Target, a bacterial cupin type-2 domain-containing protein: MGAPRGGNGFPVGVRTARQGVNPNTGGVTYYALFPAGSHFDLHWHSYDEYVVVVAGELSIQLGEQTHSLSVGSYVVIPGELPHSWTVPAGEKDAVILVRRAGPADFHFVD

Starting binder, a 75-residue minibinder: SFFFFFDPEMAKKMRKLREGIEELLKKSKSKEEFLRKLRRFVREFFREEMGNEDEEILEKIVESYEEKYRELLDQ

Computed backbone of the complex, before any changes:
Amino acid sequence: MGAPRGGNGFPVGVRTARQGVNPNTGGVTYYALFPAGSHFDLHWHSYDEYVVVVAGELSIQLGEQTHSLSVGSYVVIPGELPHSWTVPAGEKDAVILVRRAGPADFHFVD
Amino acid sequence: SFFFFFDPEMAKKMRKLREGIEELLKKSKSKEEFLRKLRRFVREFFREEMGNEDEEILEKIVESYEEKYRELLDQ
Repeated sequence: MGAPRGGNGFPVGVRTARQGVNPNTGGVTYYALFPAGSHFDLHWHSYDEYVVVVAGELSIQLGEQTHSLSVGSYVVIPGELPHSWTVPAGEKDAVILVRRAGPADFHFVD
Repeated sequence: SFFFFFDPEMAKKMRKLREGIEELLKKSKSKEEFLRKLRRFVREFFREEMGNEDEEILEKIVESYEEKYRELLDQ
């Protein structure tokens, strides 16, 4: 279980709980908690990312489009496609469950 | 490709969750009975089927599912 952290492009207060790694692909599975009012700066990953929203509400900027998501929403983020996350201010943290198609990496867009 | 974005294992588990909740809704005799059983079912599902070992995250998940279905029932 990870301690809260963030900043430098990551959501302030973000926590992750890693569930496993596929030994054949290196793909990771984890939960990520984004505090209410937090923002994950625009970034991309080398591999596809499969995301289910399991708590709260948040929006994703996915390329040029923005989508509002809630519990049960499922989104695929293609590898190399820039995206960002925003959690509305208030009392509700958001939690996503993520499976990556390969090893984890982060590349911020500046 | 259409198949490239599909994750059959995650989709199957989320379908199992949805169907289990729908069964609870059909079988429950009241909103209160449903919501009580929903909380228990969601907690067990994420603990057992989805491998969640973080109790703070688990409680947030359970609270969100309860809120979602409470709102649906109130419509």

The site lay mostly on the target's strands, where V52, V54, L33 and L97 formed a hydrophobic surface with Y31 and Y50. Around it were the charged R15, R99, K92 and D93, and loop residues such as G56 and V71. The binder met this surface with three helices, its N-terminal loop and the loop between helices 2 and 3. All structures and effects described here came from a structural model and, however plausible, remain unverified by experiment.

The first variant combined N52M and K60R and was predicted to be tolerated, with no real change. In the binder's loop, M52 lay against target Y31 as the asparagine had. On helix 3, R60 preserved the salt bridge to target D93 but gave up the lysine's packing on L33 and D93, while binder I57 moved from target Y31 to V95. Keeping the main contact at each position may have been enough. The starting binder remained the best design so far.

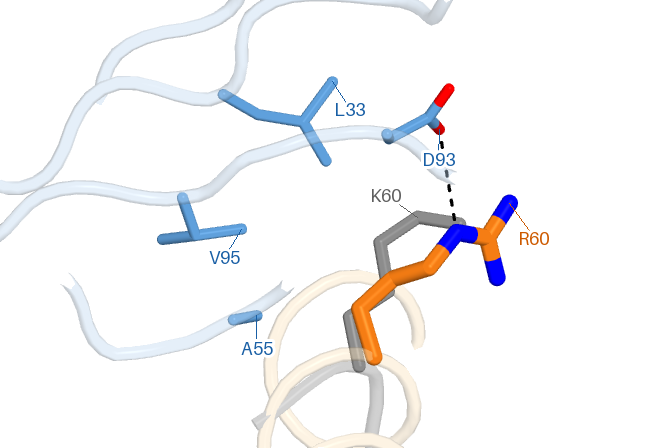
K60R beside target L33, A55, D93 and V95, with the old side chain in gray, the new one in orange and the target's residues in blue. In every panel, a dashed line is a polar contact in that particular model; the text counts only contacts that most of the models share.

I61V, on helix 3, was computed to be neutral and was not kept. The isoleucine had touched both Y31 and V54 of the target, whereas valine, one carbon shorter, reached only V54. Binder D54 also picked up a contact with target A17. A slightly smaller hydrophobic side chain apparently served just as well here.

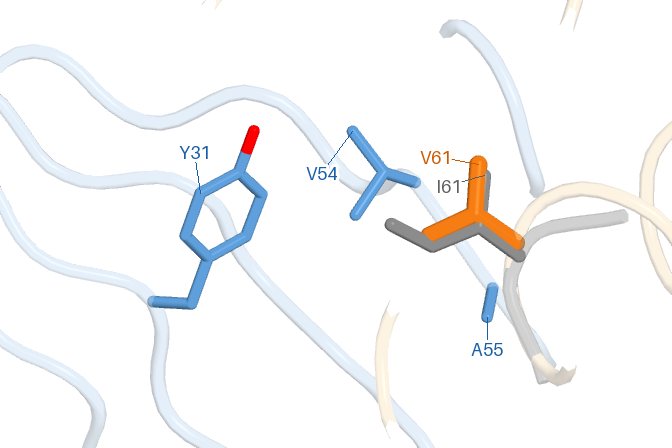
I61V with target Y31, V54 and A55.

S64T was predicted to be severely damaging and was discarded. The serine, on helix 3, had sat against target A55 and hydrogen-bonded to the backbone of G56. With threonine, the model could no longer place the binder with confidence. Threonine retains the hydroxyl, so the likely problem was its extra methyl group, branching where the helix came close to the target's backbone.

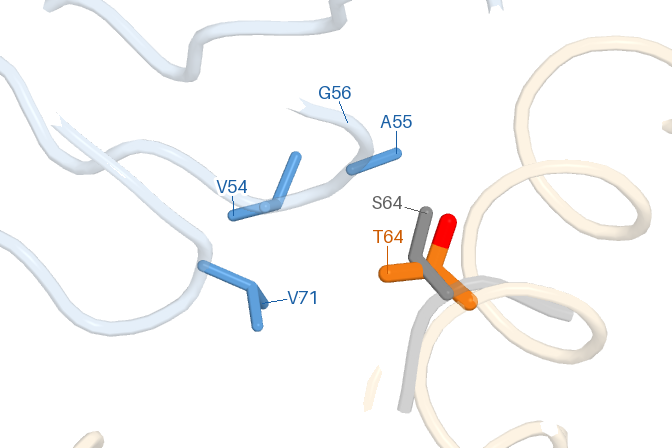
S64T with target V54, A55, G56 and V71.

K13Q, on helix 1, was computed to be favorable. The lysine had made no lasting contact with the target, but glutamine formed a hydrogen bond to target R99, and binder M10 gained packing against target Y50. A neutral amide can accept a hydrogen bond from arginine, which a positively charged lysine cannot, and this probably explained the gain. The variant became the best design so far.

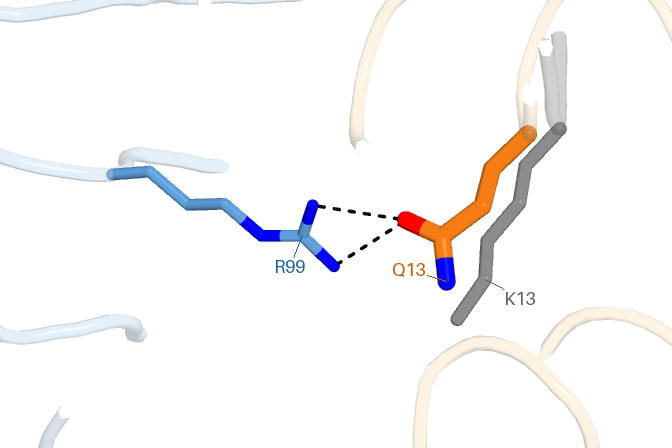
K13Q with target R99.

The next variant, E56F, was predicted to be tolerated but brought no gain, so it was set aside. The glutamate on helix 3 had formed a salt bridge with target R15, and phenylalanine instead rested on R15 and L33. Binder K60 lost its contact with target L33, while binder I57 gained one with V95. Either the new packing made up for the salt bridge, or that bridge had contributed little.

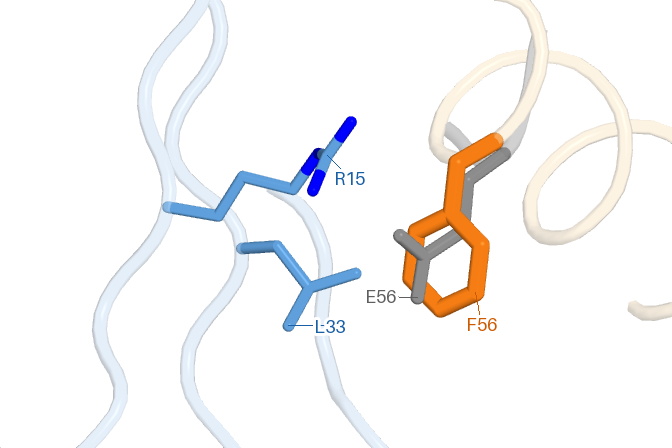
E56F with target R15 and L33.

Together, F6H and I61Q were computed to be strongly unfavorable and were dropped. In the N-terminal loop, F6 had packed on target Y74 and V76, which histidine only grazed. Q61 still touched target V54 but exchanged packing on Y31 for a hydrogen bond. Binder F46 and M50 lost their contacts with target Y31, and binder D54 left R15 for the backbone of the target's M1. A polar amide in a hydrophobic patch could have caused this disturbance, but the two mutations were not separated.

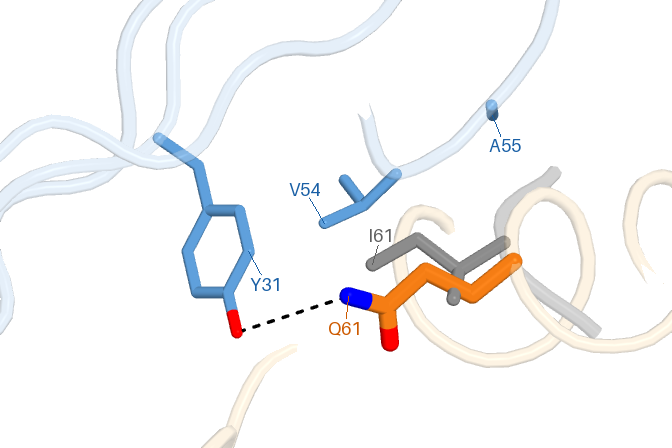
I61Q with target Y31, V54 and A55.

E56R was computed to make essentially no difference, and the glutamate stayed. The arginine packed against target R15, replacing a salt bridge with a close pair of positive charges. Since acidic, aromatic and basic side chains had all fared alike, binder position 56 seemed to contribute little, perhaps because binder D54 also paired with R15.

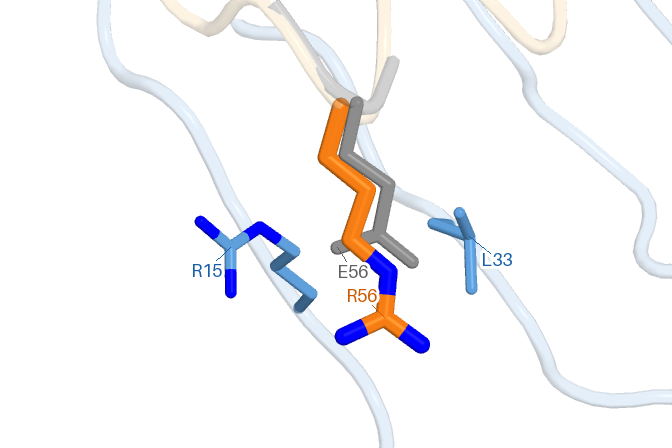
E56R with target R15 and L33.

The pair M14Y and M50D was predicted to be highly damaging and was not carried forward. On helix 1, Y14 kept the methionine's contact with target V52 and extended to G72. On helix 2, the backbone of M50 had hydrogen-bonded to target Q19 and Y31, whereas D50 bonded to and packed on Y31 alone. The bond from binder Q13 to target R99 also vanished. Crowding by the tyrosine or a charge near the hydrophobic surface could each have been responsible.

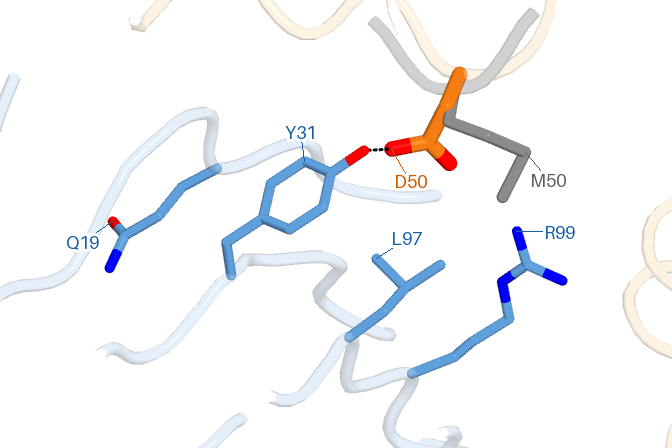
M50D with target Q19, Y31, L97 and R99.

M10L with E71R was predicted to be advantageous. On helix 1, L10 retained the methionine's packing on target Y50, V52 and R99, and traded L97 for Y74. On helix 3, E71 had had no stable partner, while R71 formed a salt bridge with target E57, despite lying near the positive K92. The gain could have come from the leucine's fit, the new charge pair or both. Both mutations joined K13Q in the best design so far.

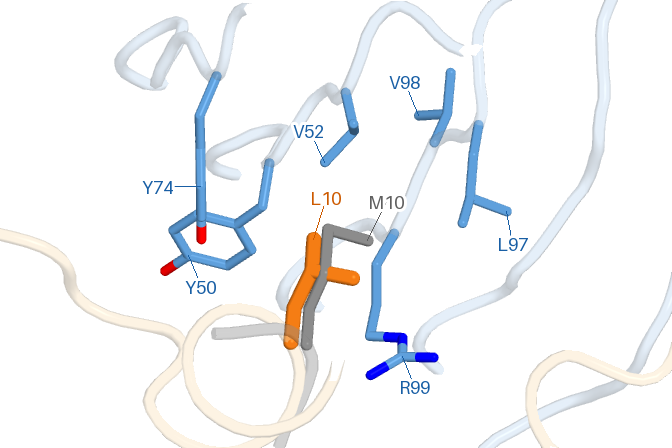
M10L with target Y50, V52, Y74, L97, V98 and R99.

A variant carrying F5S and M50F was computed to be unfavorable and was rejected. In the N-terminal loop, F5 had only brushed target V76, and serine made a hydrogen bond to target Y50. Binder F50 packed on target L97 but lacked the methionine's backbone hydrogen bond to Y31. Binder D7 gained a backbone bond to target Y74, and binder I57 lost its contact with L33. The added hydrogen bonds apparently did not offset the losses.

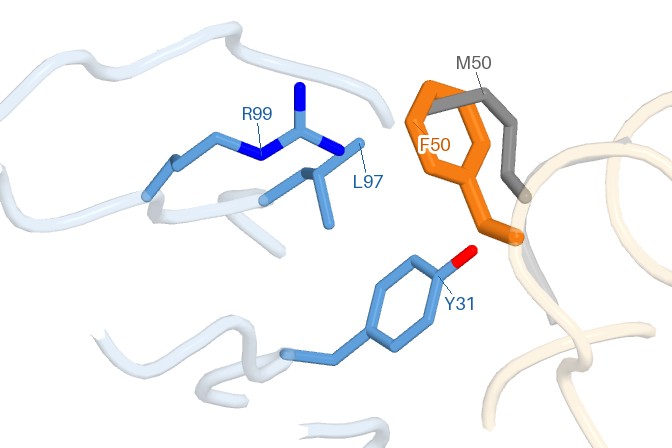
M50F with target Y31, L97 and R99.

E53I, in the loop between helices 2 and 3, was predicted to be severely damaging and was not kept. The glutamate had scarcely reached target Q19, whereas isoleucine packed on Y31. Binder M50 and N52 both lost their contacts with Y31, turning to target L97 and Q19 respectively, and binder D54 exchanged its salt bridge with R15 for a bond to the backbone of M1. The hydrophobic side chain seemed to have pulled the loop into a poorer arrangement, displacing its neighbors to make its own contact.

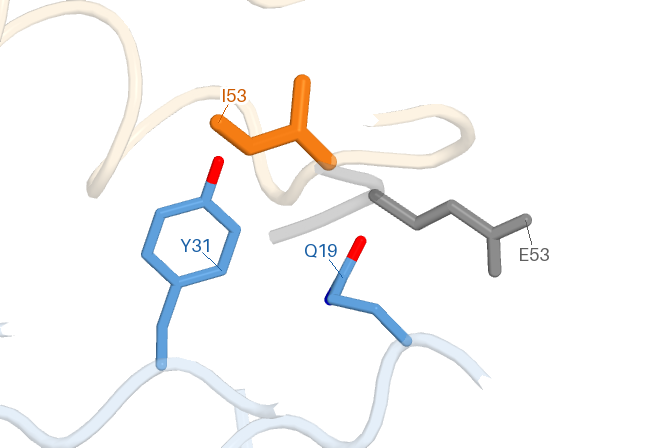
E53I with target Q19 and Y31.

On its own, M50F was computed to be unfavorable, so the methionine was retained. The ring again settled on target L97 while the backbone hydrogen bond to Y31 disappeared, and binder L10 lost its packing on target R99. This mutation could therefore account for the earlier setback without F5S. The bulkier, more rigid side chain may have shifted the end of helix 2 away from its bond with Y31.

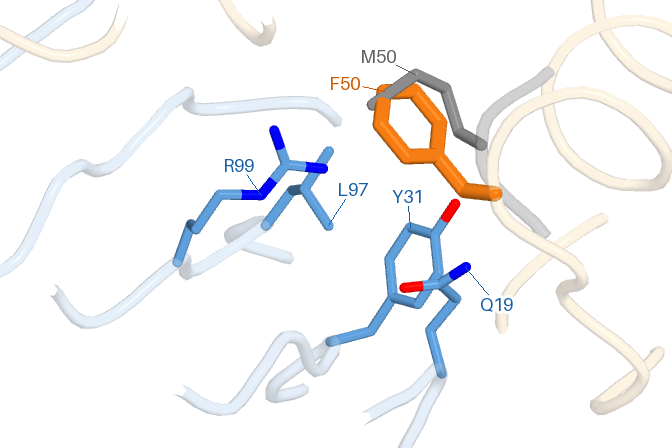
M50F with target Q19, Y31, L97 and R99.

F6P was predicted to be tolerated, leaving the best design so far unchanged. In that design the phenylalanine lay against target Y50, and proline made no consistent contact with the target. Losing the ring at no evident cost suggested that this part of the binder's N-terminal loop was peripheral to the interface.

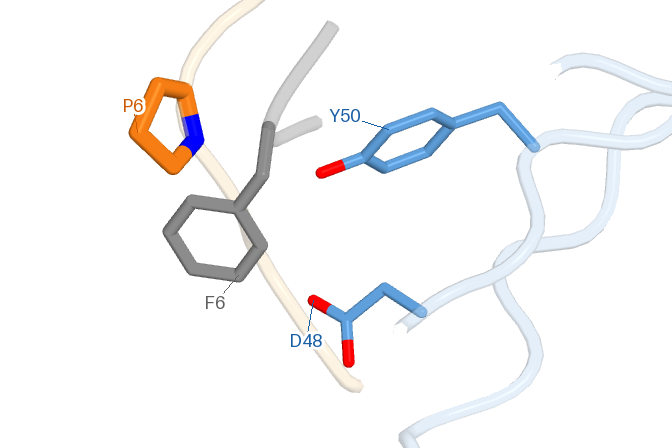
F6P with target D48 and Y50.

Combining N52P with E53I was computed to be strongly unfavorable, and neither was adopted. P52 only skimmed target Q19, giving up the asparagine's packing on Y31, which I53 again took over. The bond from binder M50 to target Y31 and the salt bridge from binder D54 to R15 were lost, as was the contact of binder I57 with L33. D54 and I57 met the target's M1 instead. This resembled E53I alone, with no sign that proline had steadied the loop.

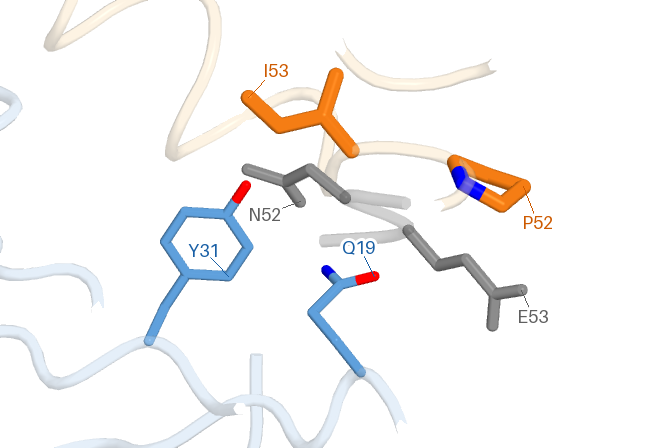
N52P and E53I with target Q19 and Y31.

E53I paired with D54E was predicted to be damaging, though less so than E53I alone, and was also dropped. I53 once more lay on target Y31, while binder M50 and N52 lost their contacts with it. Binder D54 had paired with target R15 and touched A17, but the longer glutamate packed on M1 and bonded to its backbone. Binder D7 gained a backbone bond to target Y74. The contacts did not clearly explain the smaller penalty.

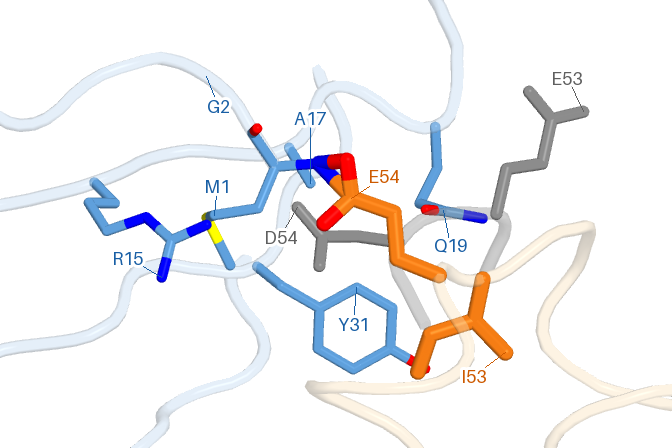
D54E and E53I with target M1, G2, R15, A17, Q19 and Y31.

Q13W, on helix 1, was computed to be unfavorable and was left out. Tryptophan packed against target R99 in place of the glutamine's hydrogen bond, and binder L10 gained a contact with target L97. Aromatic rings often pair well with arginine, but here that packing appeared to be worth less than the polar contact.

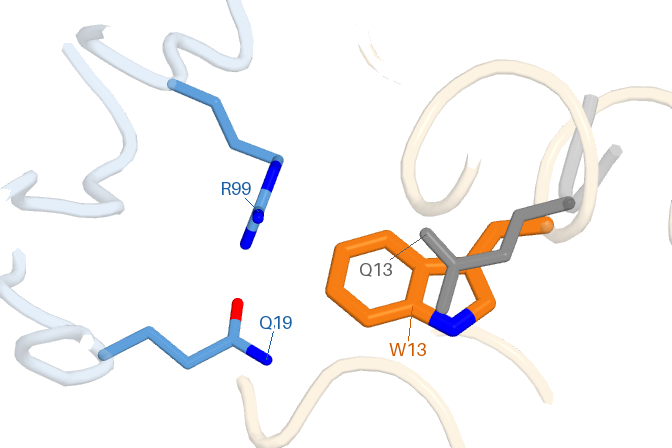
Q13W with target Q19 and R99.

Q13L was predicted to be damaging, and the glutamine stayed. Leucine cannot hydrogen-bond through its side chain and found no regular contact with the target. A new salt bridge from binder E9 to target R99, and packing of binder M50 on L97, did not compensate. Lysine, tryptophan and leucine had all done less well than glutamine, pointing to its hydrogen bond with R99 as the useful feature.

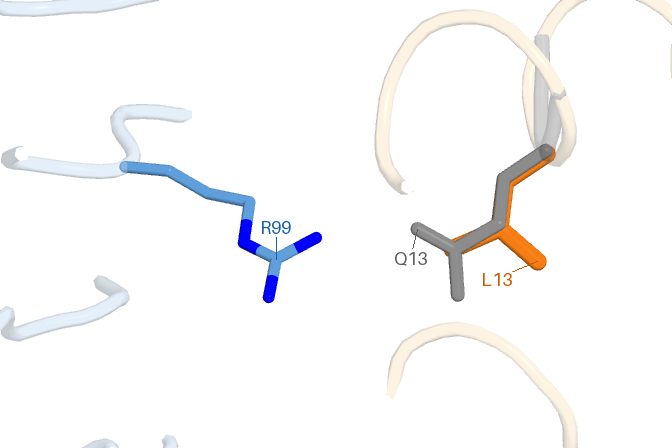
Q13L with target R99.

The best design overall carried M10L, K13Q and E71R. It was computed to be far more favorable than the starting binder, and its interface was modelled with confidence.

Final binder: SFFFFFDPELAKQMRKLREGIEELLKKSKSKEEFLRKLRRFVREFFREEMGNEDEEILEKIVESYEEKYRRLLDQ

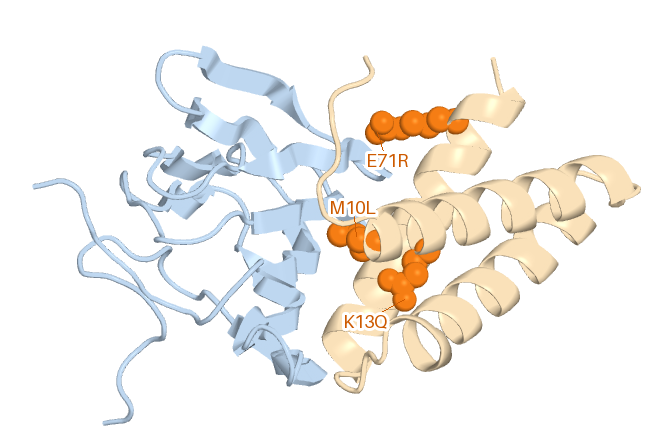
The whole final complex, with the target in pale blue, the binder in pale orange and the side chains that differ from the start as orange spheres.

Overall, the predictions favored a hydrophobic center ringed by well-placed polar contacts. Binder L10 and M14 covered target V52, with L10 also reaching Y50 and Y74, while binder F46, I57, I61 and Y65 covered the patch formed by target Y31, L33 and V54. Position 61 accepted either isoleucine or valine. Position 64 called for a small serine against target A55 and G56, and position 13 for a neutral hydrogen-bond acceptor, glutamine, facing target R99. Methionine at 50 and glutamate at 53 preserved the arrangement in which the binder's backbone bonded to target Y31 and binder D54 paired with R15.

At the rim, the favored design matched binder D7 with target R99, binder K60 with D93, binder E67 with K92 and binder R71 with E57, although R71 was only tested together with L10. Binder positions 6 and 56 appeared permissive, and methionine at 52 with arginine at 60 was tolerated. The predictions argued against threonine at 64, isoleucine at 53, phenylalanine at 50 and hydrophobic replacements at 13, and more tentatively against the pairs F6H with I61Q and M14Y with M50D. Added packing was not predicted to help binding when it displaced the hydrogen bonds to target Y31 or R99.